Side-chain substitutions in a minibinder directed at UlaE

A lone cysteine, sitting where a helix gives way to a loop, marked the site studied on L-ribulose-5-phosphate 3-epimerase UlaE. The rest of the site consisted mostly of loops bearing glycines and nonpolar and basic side chains, with two aspartates supplied by helices.

Target sequence: MSPATLRFGYGTNGLTDLRLADALGLLADLGYDGVGLTLDHMHLDPLAPDLTARTREVARRLDRHGLGVTIETGARYVLDPRRKHGPSLLDPDPDGRAARTRLLTLAVRIAADLGAHAVHCFSGVTPENTSDDLAWQRLTEAFGPVLDAASAAGIPLAVEPEPGHLVATLADFHRLRQALGDPEALGLTLDIGHCQCLEPEPPADCIRAAAPWLRHVQIEDMRRGVHEHLPFGDGEIDFPPVLEALAATGYQGLTVVELPRHSHAGPRLAEESLDFLRRAAPDAARAAPARARADGAALEGSTP

Starting sequence of the 78-residue minibinder: SLAAIIEYGKEFFENVMSNVSDEELKKKLEEVLEAFEKKAEEIMALGESDETEEEDREAVRILQRNLFKAIYFFDERH

Co-folded model of the target and the binder:
Amino acid sequence: MSPATLRFGYGTNGLTDLRLADALGLLADLGYDGVGLTLDHMHLDPLAPDLTARTREVARRLDRHGLGVTIETGARYVLDPRRKHGPSLLDPDPDGRAARTRLLTLAVRIAADLGAHAVHCFSGVTPENTSDDLAWQRLTEAFGPVLDAASAAGIPLAVEPEPGHLVATLADFHRLRQALGDPEALGLTLDIGHCQCLEPEPPADCIRAAAPWLRHVQIEDMRRGVHEHLPFGDGEIDFPPVLEALAATGYQGLTVVELPRHSHAGPRLAEESLDFLRRAAPDAARAAPARARADGAALEGSTP
Amino acid sequence: SLAAIIEYGKEFFENVMSNVSDEELKKKLEEVLEAFEKKAEEIMALGESDETEEEDREAVRILQRNLFKAIYFFDERH
């Protein structure tokens, strides 16, 4: 298979100081191929009473800018202002677990309406007094309805192994797949920094092993054992082999920069990140240069 | 191999511990480190065996998860 052209995106969770319309315009002007859209209060609020109308407006803006999208469900405090990612699919309260599954099912509907590549999610952290066996039982039961919705919508659910979560590694992802009967609708969000952080194999090897299941990719720099998303160059990852491995899999989705603690410098980092990724990517996988319009005016003048 | 599992775990935990400065958090993480050291001793006592390698890898992954889980709950409470 010929290497795929890599399609780069930027996570809106790193642009929380911008209105969504401005974030999308910025990313399009810079030449990004897409966006990782976090369902969050400042951008596309999943709890808004007029959500359907807001989603249609986002669809029009994405179309106008020619941006692809993946829906991301990692917003902090979205269901409870005192619980960072809670209630989760693992919550001891069944009403809490139901609230999380309703949010994920809603994200699938939004993803379908936007023509998204996938819906990102994660398992959650096992509560302190819950056995691993009970946590896995709760996770597999909760995923059933969400996967049914994803399958019906034709949108993959792409679970992310996250440090400290019940599903934290590729091995955990495969355990989840086996427990659910290897459903076609369940894919993987692979975060390249998490591979550096805690997988025994280098990130490029993690990509090769994960290839059949890749539906979304997140990318940022990171150090071994330190779960901190860093701008490119501030961590330890050697990116050219990583991007070469990713292109070699034939992956057609978005590769989204994830810098959620750097919104204070979001526009600058969005620009620097794309420049870095383009230089690090193999020649065969690079997107065509950012379009100059036939009249030469439109794509260059609005960034600082 | 058994040696690779132990070496990976040692490197991982050393990197984590060297990057934590909060003394209360460090104390909680030392409990996980003690569990790892105990598991490493158990692995060494059993000797090399292909039959136990996946169980040993899973045990290290669980300790890894427990370490990041402790960080998660510490951050949420503080």

All structures and binding outcomes described here were predicted by computation, not measured. The binder faced the target with helices 1 and 3, and each round altered the best design so far. Residues belong to the binder unless identified as the target's.

1. R65L and R77L replaced two arginines on helix 3. Arg65 had formed salt bridges with target Asp132 and Asp172 and lain along target Gly164, His165 and Leu166, hydrogen bonding to the backbone of the last two. Arg77 had paired with target Glu128. There was reason to expect that the substitutions made binding far weaker, and they were dropped. The variant could not be placed reliably on the target. Leucine can form neither salt bridges nor side-chain hydrogen bonds, which probably mattered, although the two positions were not separated.

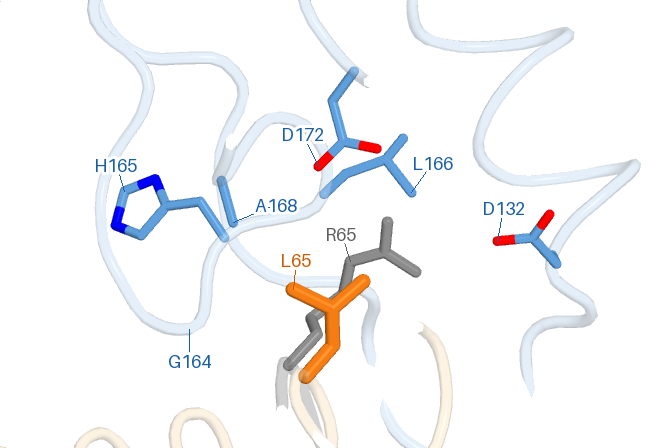
R65L, with the old side chain in gray, the new one in orange, and target residues including Asp132, His165 and Asp172 in blue. Only one of the repeated predictions is pictured each time, with dashes for its possible hydrogen bonds; only those that persist from model to model count as bonds in the text.

2. N19Y enlarged a helix 1 residue that had rested against target Val226. The substitution appeared to have essentially no effect on predicted binding, so the starting design stood. Tyr19 kept that contact and reached target Arg223, adding packing and a hydrogen bond. Such a bond may earn little when water can satisfy the same groups.

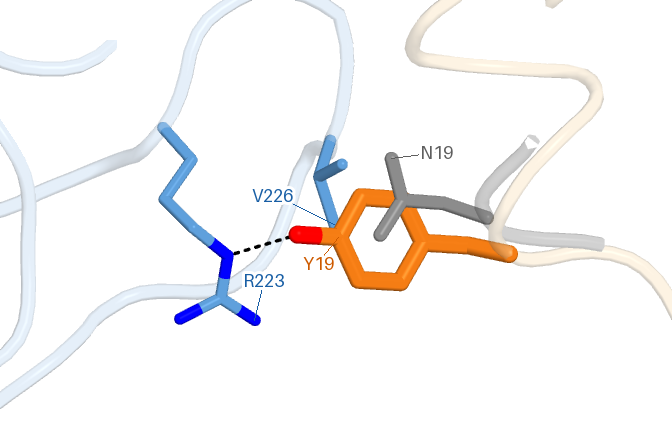
N19Y beside target Arg223 and Val226.

3. F68L and K69D altered neighbours on helix 3. Phe68 had nestled among target Pro163, Cys197, Leu198, Gly225 and His227, while Lys69 had touched target Val125. Predicted affinity following the pair turned out far lower, and neither was kept. No dependable bound arrangement emerged. Leucine may have been too small to span the loops around the ring, and the charge reversal may also have contributed.

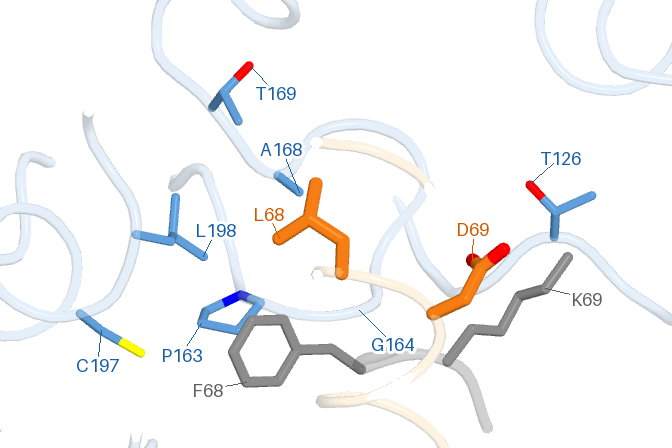
F68L and K69D with target residues including Thr126, Pro163, Cys197 and Leu198.

4. F12L and E76L placed a leucine on each contacting helix. Phe12, on helix 1, had lain against target Leu198 and Gly225, and Glu76, near the end of helix 3, had hydrogen bonded to the backbone of target Lys84. When both were introduced, the modelled complex was tighter, and this became the best design so far. Leu12 only grazed the target, whereas Leu76 leaned on target Lys84, whose long aliphatic stem may suit a nonpolar partner. Elsewhere, Tyr8 gained hydrogen bonds while Gln64 and Arg65 gave up bonding to the backbone of target Leu198 and His165, respectively. This round could credit neither substitution alone.

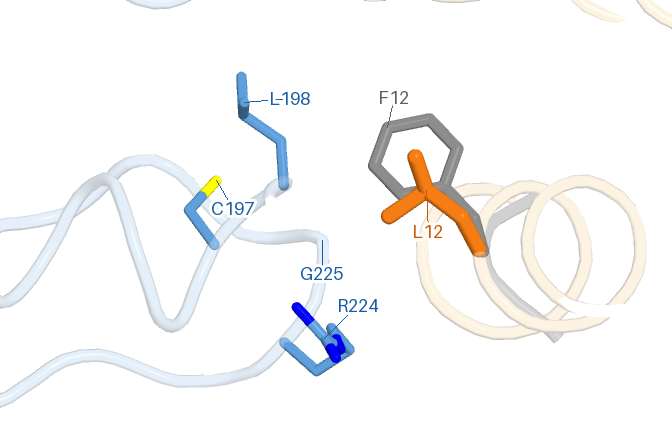
F12L among target Cys197, Leu198, Arg224 and Gly225.

5. E58Y and R61I removed two charges from helix 3. Glu58 had paired with target Arg175 while lying near the like-charged target Asp132 and Asp172, and Arg61 had touched target Ala171. Compared with the best design so far, this binder showed a large loss of predicted affinity and was set aside. Its position on the target was too uncertain to assign contacts. Two largely hydrophobic side chains may have been poorly matched to so charged a surface.

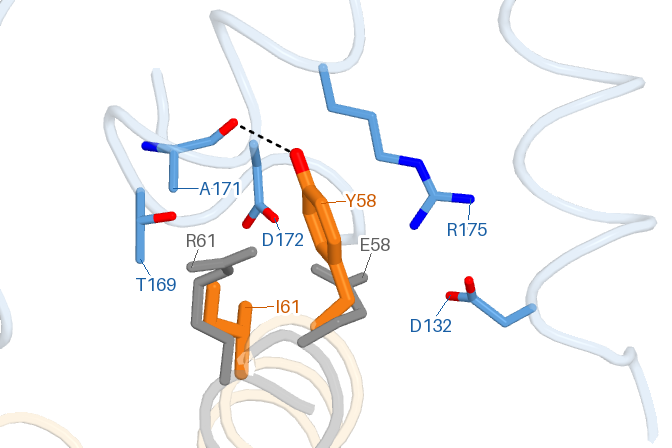
E58Y and R61I facing target Asp132, Thr169, Ala171, Asp172 and Arg175.

6. Y8L removed a ring from helix 1. Tyr8 had contacted target Glu199, Pro200 and Arg224, with hydrogen bonds to that arginine and to the backbone of target Leu198 and Glu199. For this substitution, the prediction was of roughly unchanged binding, and tyrosine stayed. Leu8 touched only target Pro200, but target Arg224 gained a salt bridge from Glu11 and a backbone hydrogen bond from Asn15. These may have offset the losses.

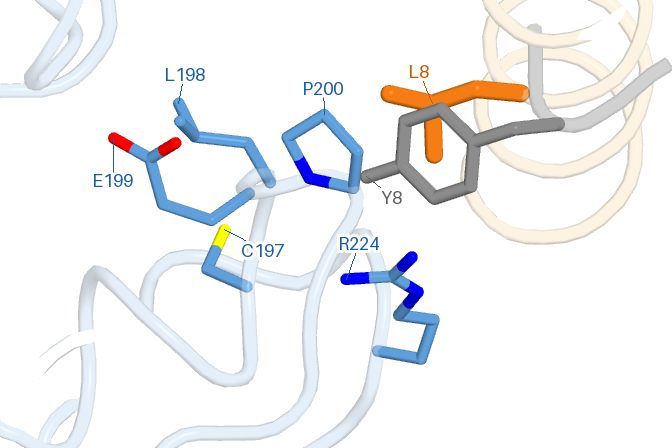
Y8L near target Leu198, Glu199, Pro200 and Arg224.

7. R65M and L76P both fell on helix 3. Arg65 had paired with target Asp132 and lain along the target loop from Gly164 to Leu166, while Leu76 had touched target Lys84. The computation gave reason to expect much weaker binding, and the pair was discarded. Met65 merely brushed the target, without the salt bridge or backbone hydrogen bond, and Pro76 made a backbone hydrogen bond with target Lys84. The missing charge was a plausible cause, though proline may also have disturbed the end of the helix.

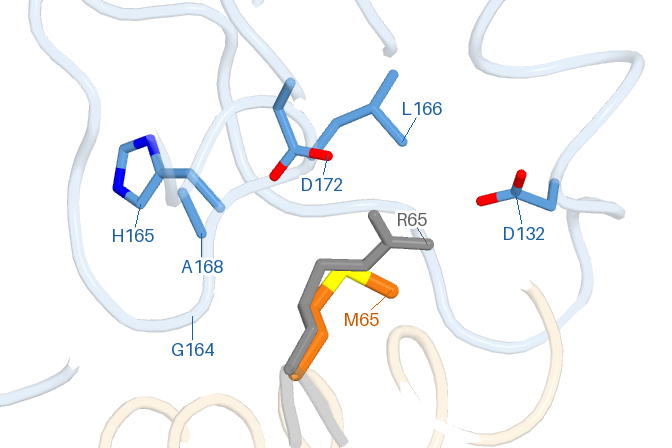
R65M with target Asp132, Gly164, His165, Leu166 and Asp172.

8. I62S and R65H changed successive turns of helix 3. Ile62 had only skimmed target Asp132, the salt-bridge partner of Arg65. Together they appeared to impair predicted binding and were not retained. Ser62 made no lasting contact, while His65 met target Ala168 and hydrogen bonded to target Asp172. Being shorter and mostly uncharged, histidine probably could not replace the arginine's hold on both target Asp132 and the adjacent loop.

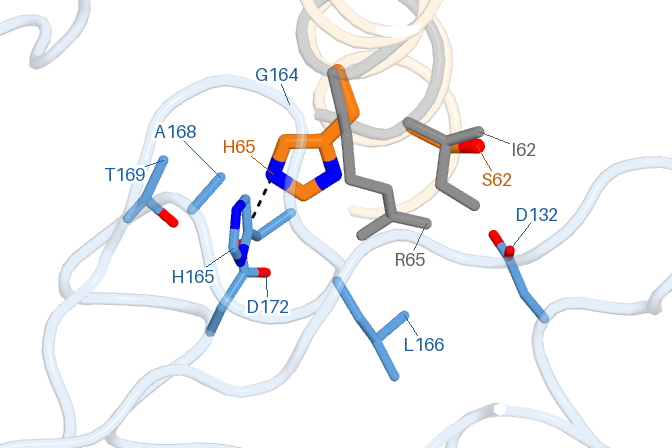
R65H and I62S with target residues including Asp132, Leu166, Ala168 and Asp172.

9. R65H was next combined with Y72M, also on helix 3. Arg65 had the same partners as before, and Tyr72 had hydrogen bonded to target His85 and rested on target Val125. Computed affinity turned out far lower, so both original residues remained. No trustworthy model of the complex was obtained. The steeper fall than in round 8 hinted that Tyr72 contributed, although it was never changed alone.

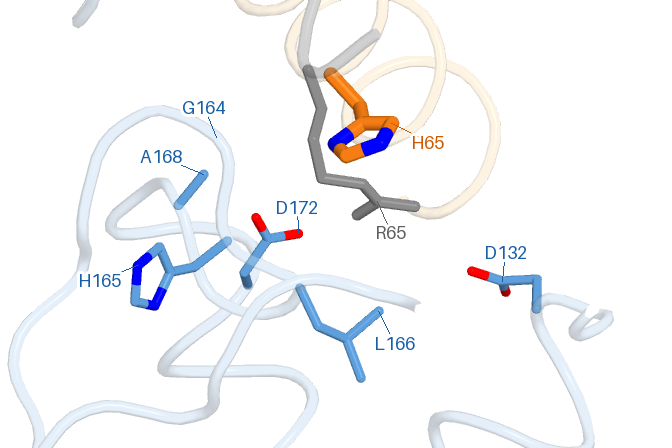
R65H beside target Asp132, His165, Ala168 and Asp172.

10. Y8Q and N15I modified helix 1. Tyr8 had engaged the target loop from Leu198 to Pro200, and both it and Asn15 had touched target Arg224. With the pair introduced, the complex was predicted to be tighter, and both were carried forward. Gln8 lay against target Pro200 and hydrogen bonded to its backbone, while Ile15 kept the contact with target Arg224. Either the new bond or a better nonpolar match to the arginine's stem could have explained the gain.

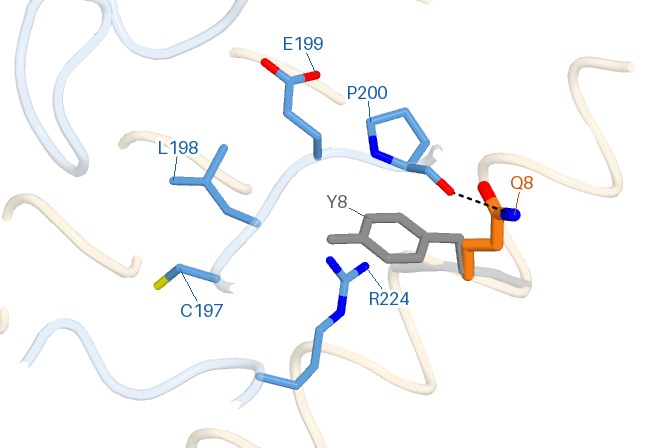
Y8Q near target Leu198, Glu199, Pro200 and Arg224.

11. Q8L and R61K involved both contacting helices. Gln8 had bonded to the backbone of target Pro200, and Arg61 had touched target Ala171. Relative to the best design so far, the variant showed a large loss of computed affinity and was dropped. Leu8 still met target Pro200 but lacked the hydrogen bond, Lys61 scarcely reached target Ala171, and Arg65 lost its bond to the backbone of target Leu166. Because Leu8 had been tolerated in round 6, suspicion fell on R61K, although losing glutamine may have had its own cost.

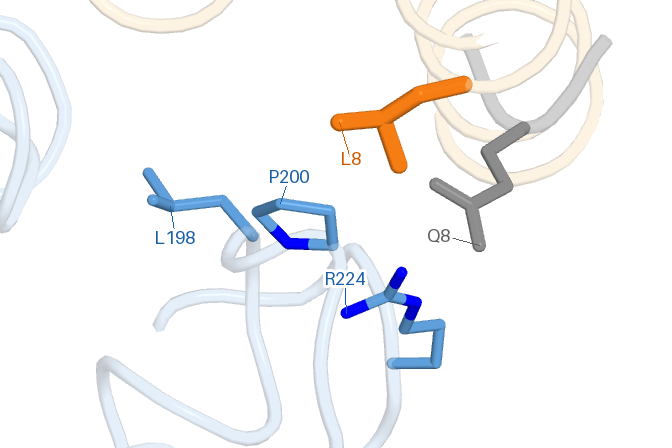
Q8L with target Leu198, Pro200 and Arg224.

12. I62V and F68Y were made on helix 3, where Ile62 had grazed target Asp132 and Phe68 had sat among target Pro163, Cys197, Leu198 and Gly225. Binding was predicted to be about unchanged, and neither was adopted. Val62 remained marginal, while Tyr68 preserved the ring's contacts and hydrogen bonded to the backbone of target Gly225. Val16 and Asn19 lost their contacts with that same loop, perhaps cancelling any benefit.

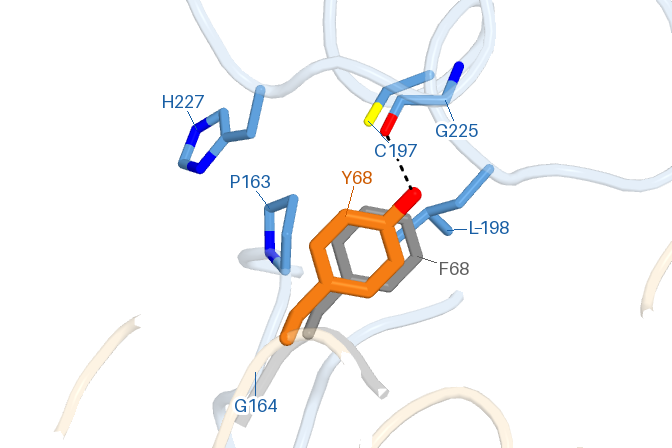
F68Y among target Pro163, Cys197, Leu198, Gly225 and His227.

13. K69A and R77K changed two basic residues on helix 3. Lys69 had lain across target Val125 and Thr126, bonding to the latter's backbone, whereas Arg77 had no persistent partner at this stage. The pair appeared to have little effect on modelled binding and was not kept. Ala69 touched target Gly164, and Lys77 stayed unengaged. The contacts of Lys69 thus seemed dispensable, suggesting that the loss in round 3 arose from the missing ring or the added negative charge.

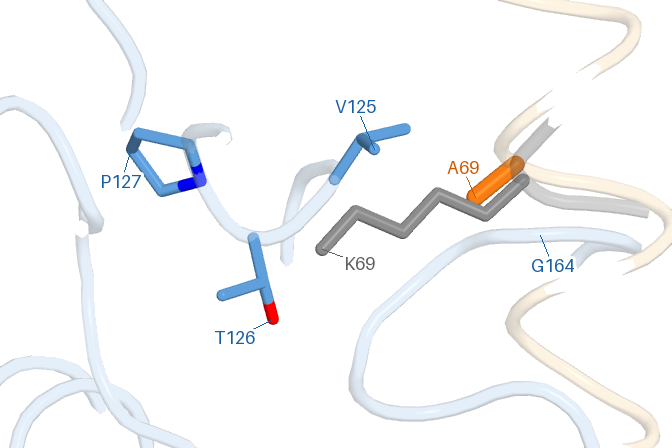
K69A beside target Val125, Thr126, Pro127 and Gly164.

14. L12F returned phenylalanine to helix 1, where Leu12 had by now settled against target Leu198 and Arg224. Predicted affinity following the substitution turned out higher, and it was retained. Phe12 kept both contacts and reached target Gly225. Gln64 also regained its bond to the backbone of target Leu198, and Phe68 its contact with target His227, so the larger ring probably helped seat both helices. This pointed to E76L as the source of the gain in round 4, albeit in a different background.

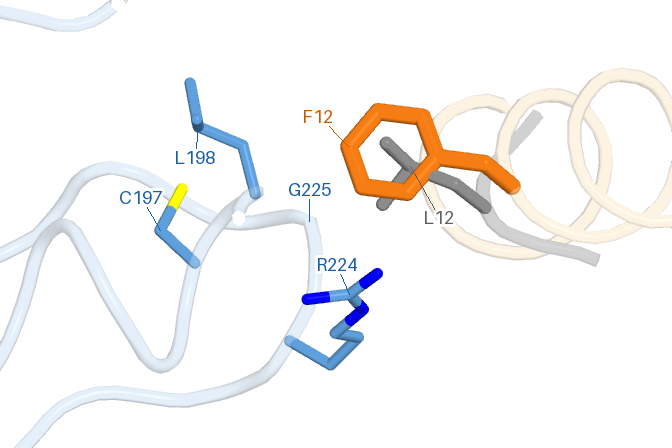
L12F among target Cys197, Leu198, Arg224 and Gly225.

The best design overall came from round 14 and differed from the start by Y8Q, N15I and E76L. It was predicted to bind far better than the starting design, and its interface was modelled with confidence.

Final sequence: SLAAIIEQGKEFFEIVMSNVSDEELKKKLEEVLEAFEKKAEEIMALGESDETEEEDREAVRILQRNLFKAIYFFDLRH

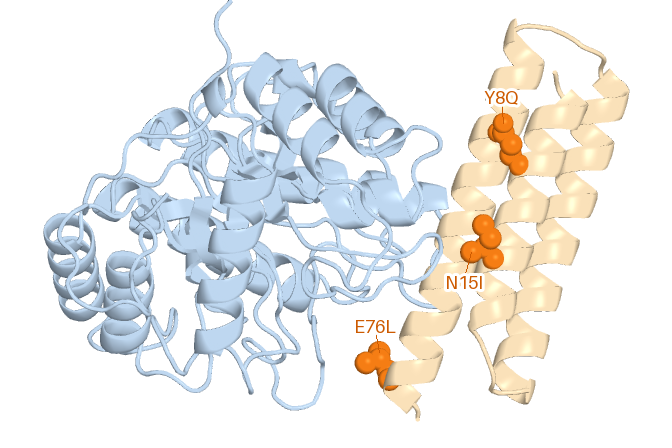
The whole final complex, with the target in pale blue, the binder in pale orange, and the side chains changed by Y8Q, N15I and E76L as orange spheres.

The predictions favored a binder with both a charged anchor and an aromatic one. Arg65 joined target Asp132 and Asp172 to the backbone of the neighbouring loop, and every variant lacking it fared worse, though each carried a second substitution. Phe12 and an aromatic ring at position 68 covered target Leu198 and Gly225, with Gln64 bonding to the backbone alongside. Arg61 and Tyr72 also seemed worth keeping, on evidence from paired substitutions only.

Around these positions, the predictions favored nonpolar Ile15 and Leu76 against target Arg224 and Lys84. Gln8 accompanied Ile15 but was not among the final contacts, so its share remained uncertain, while positions 19 and 77 tolerated some change. The choices to avoid were leucine in place of Phe12 and, less certainly, shorter or uncharged residues at 61 and 65, tyrosine at 58, leucine at 68, aspartate at 69, methionine at 72 and proline at 76.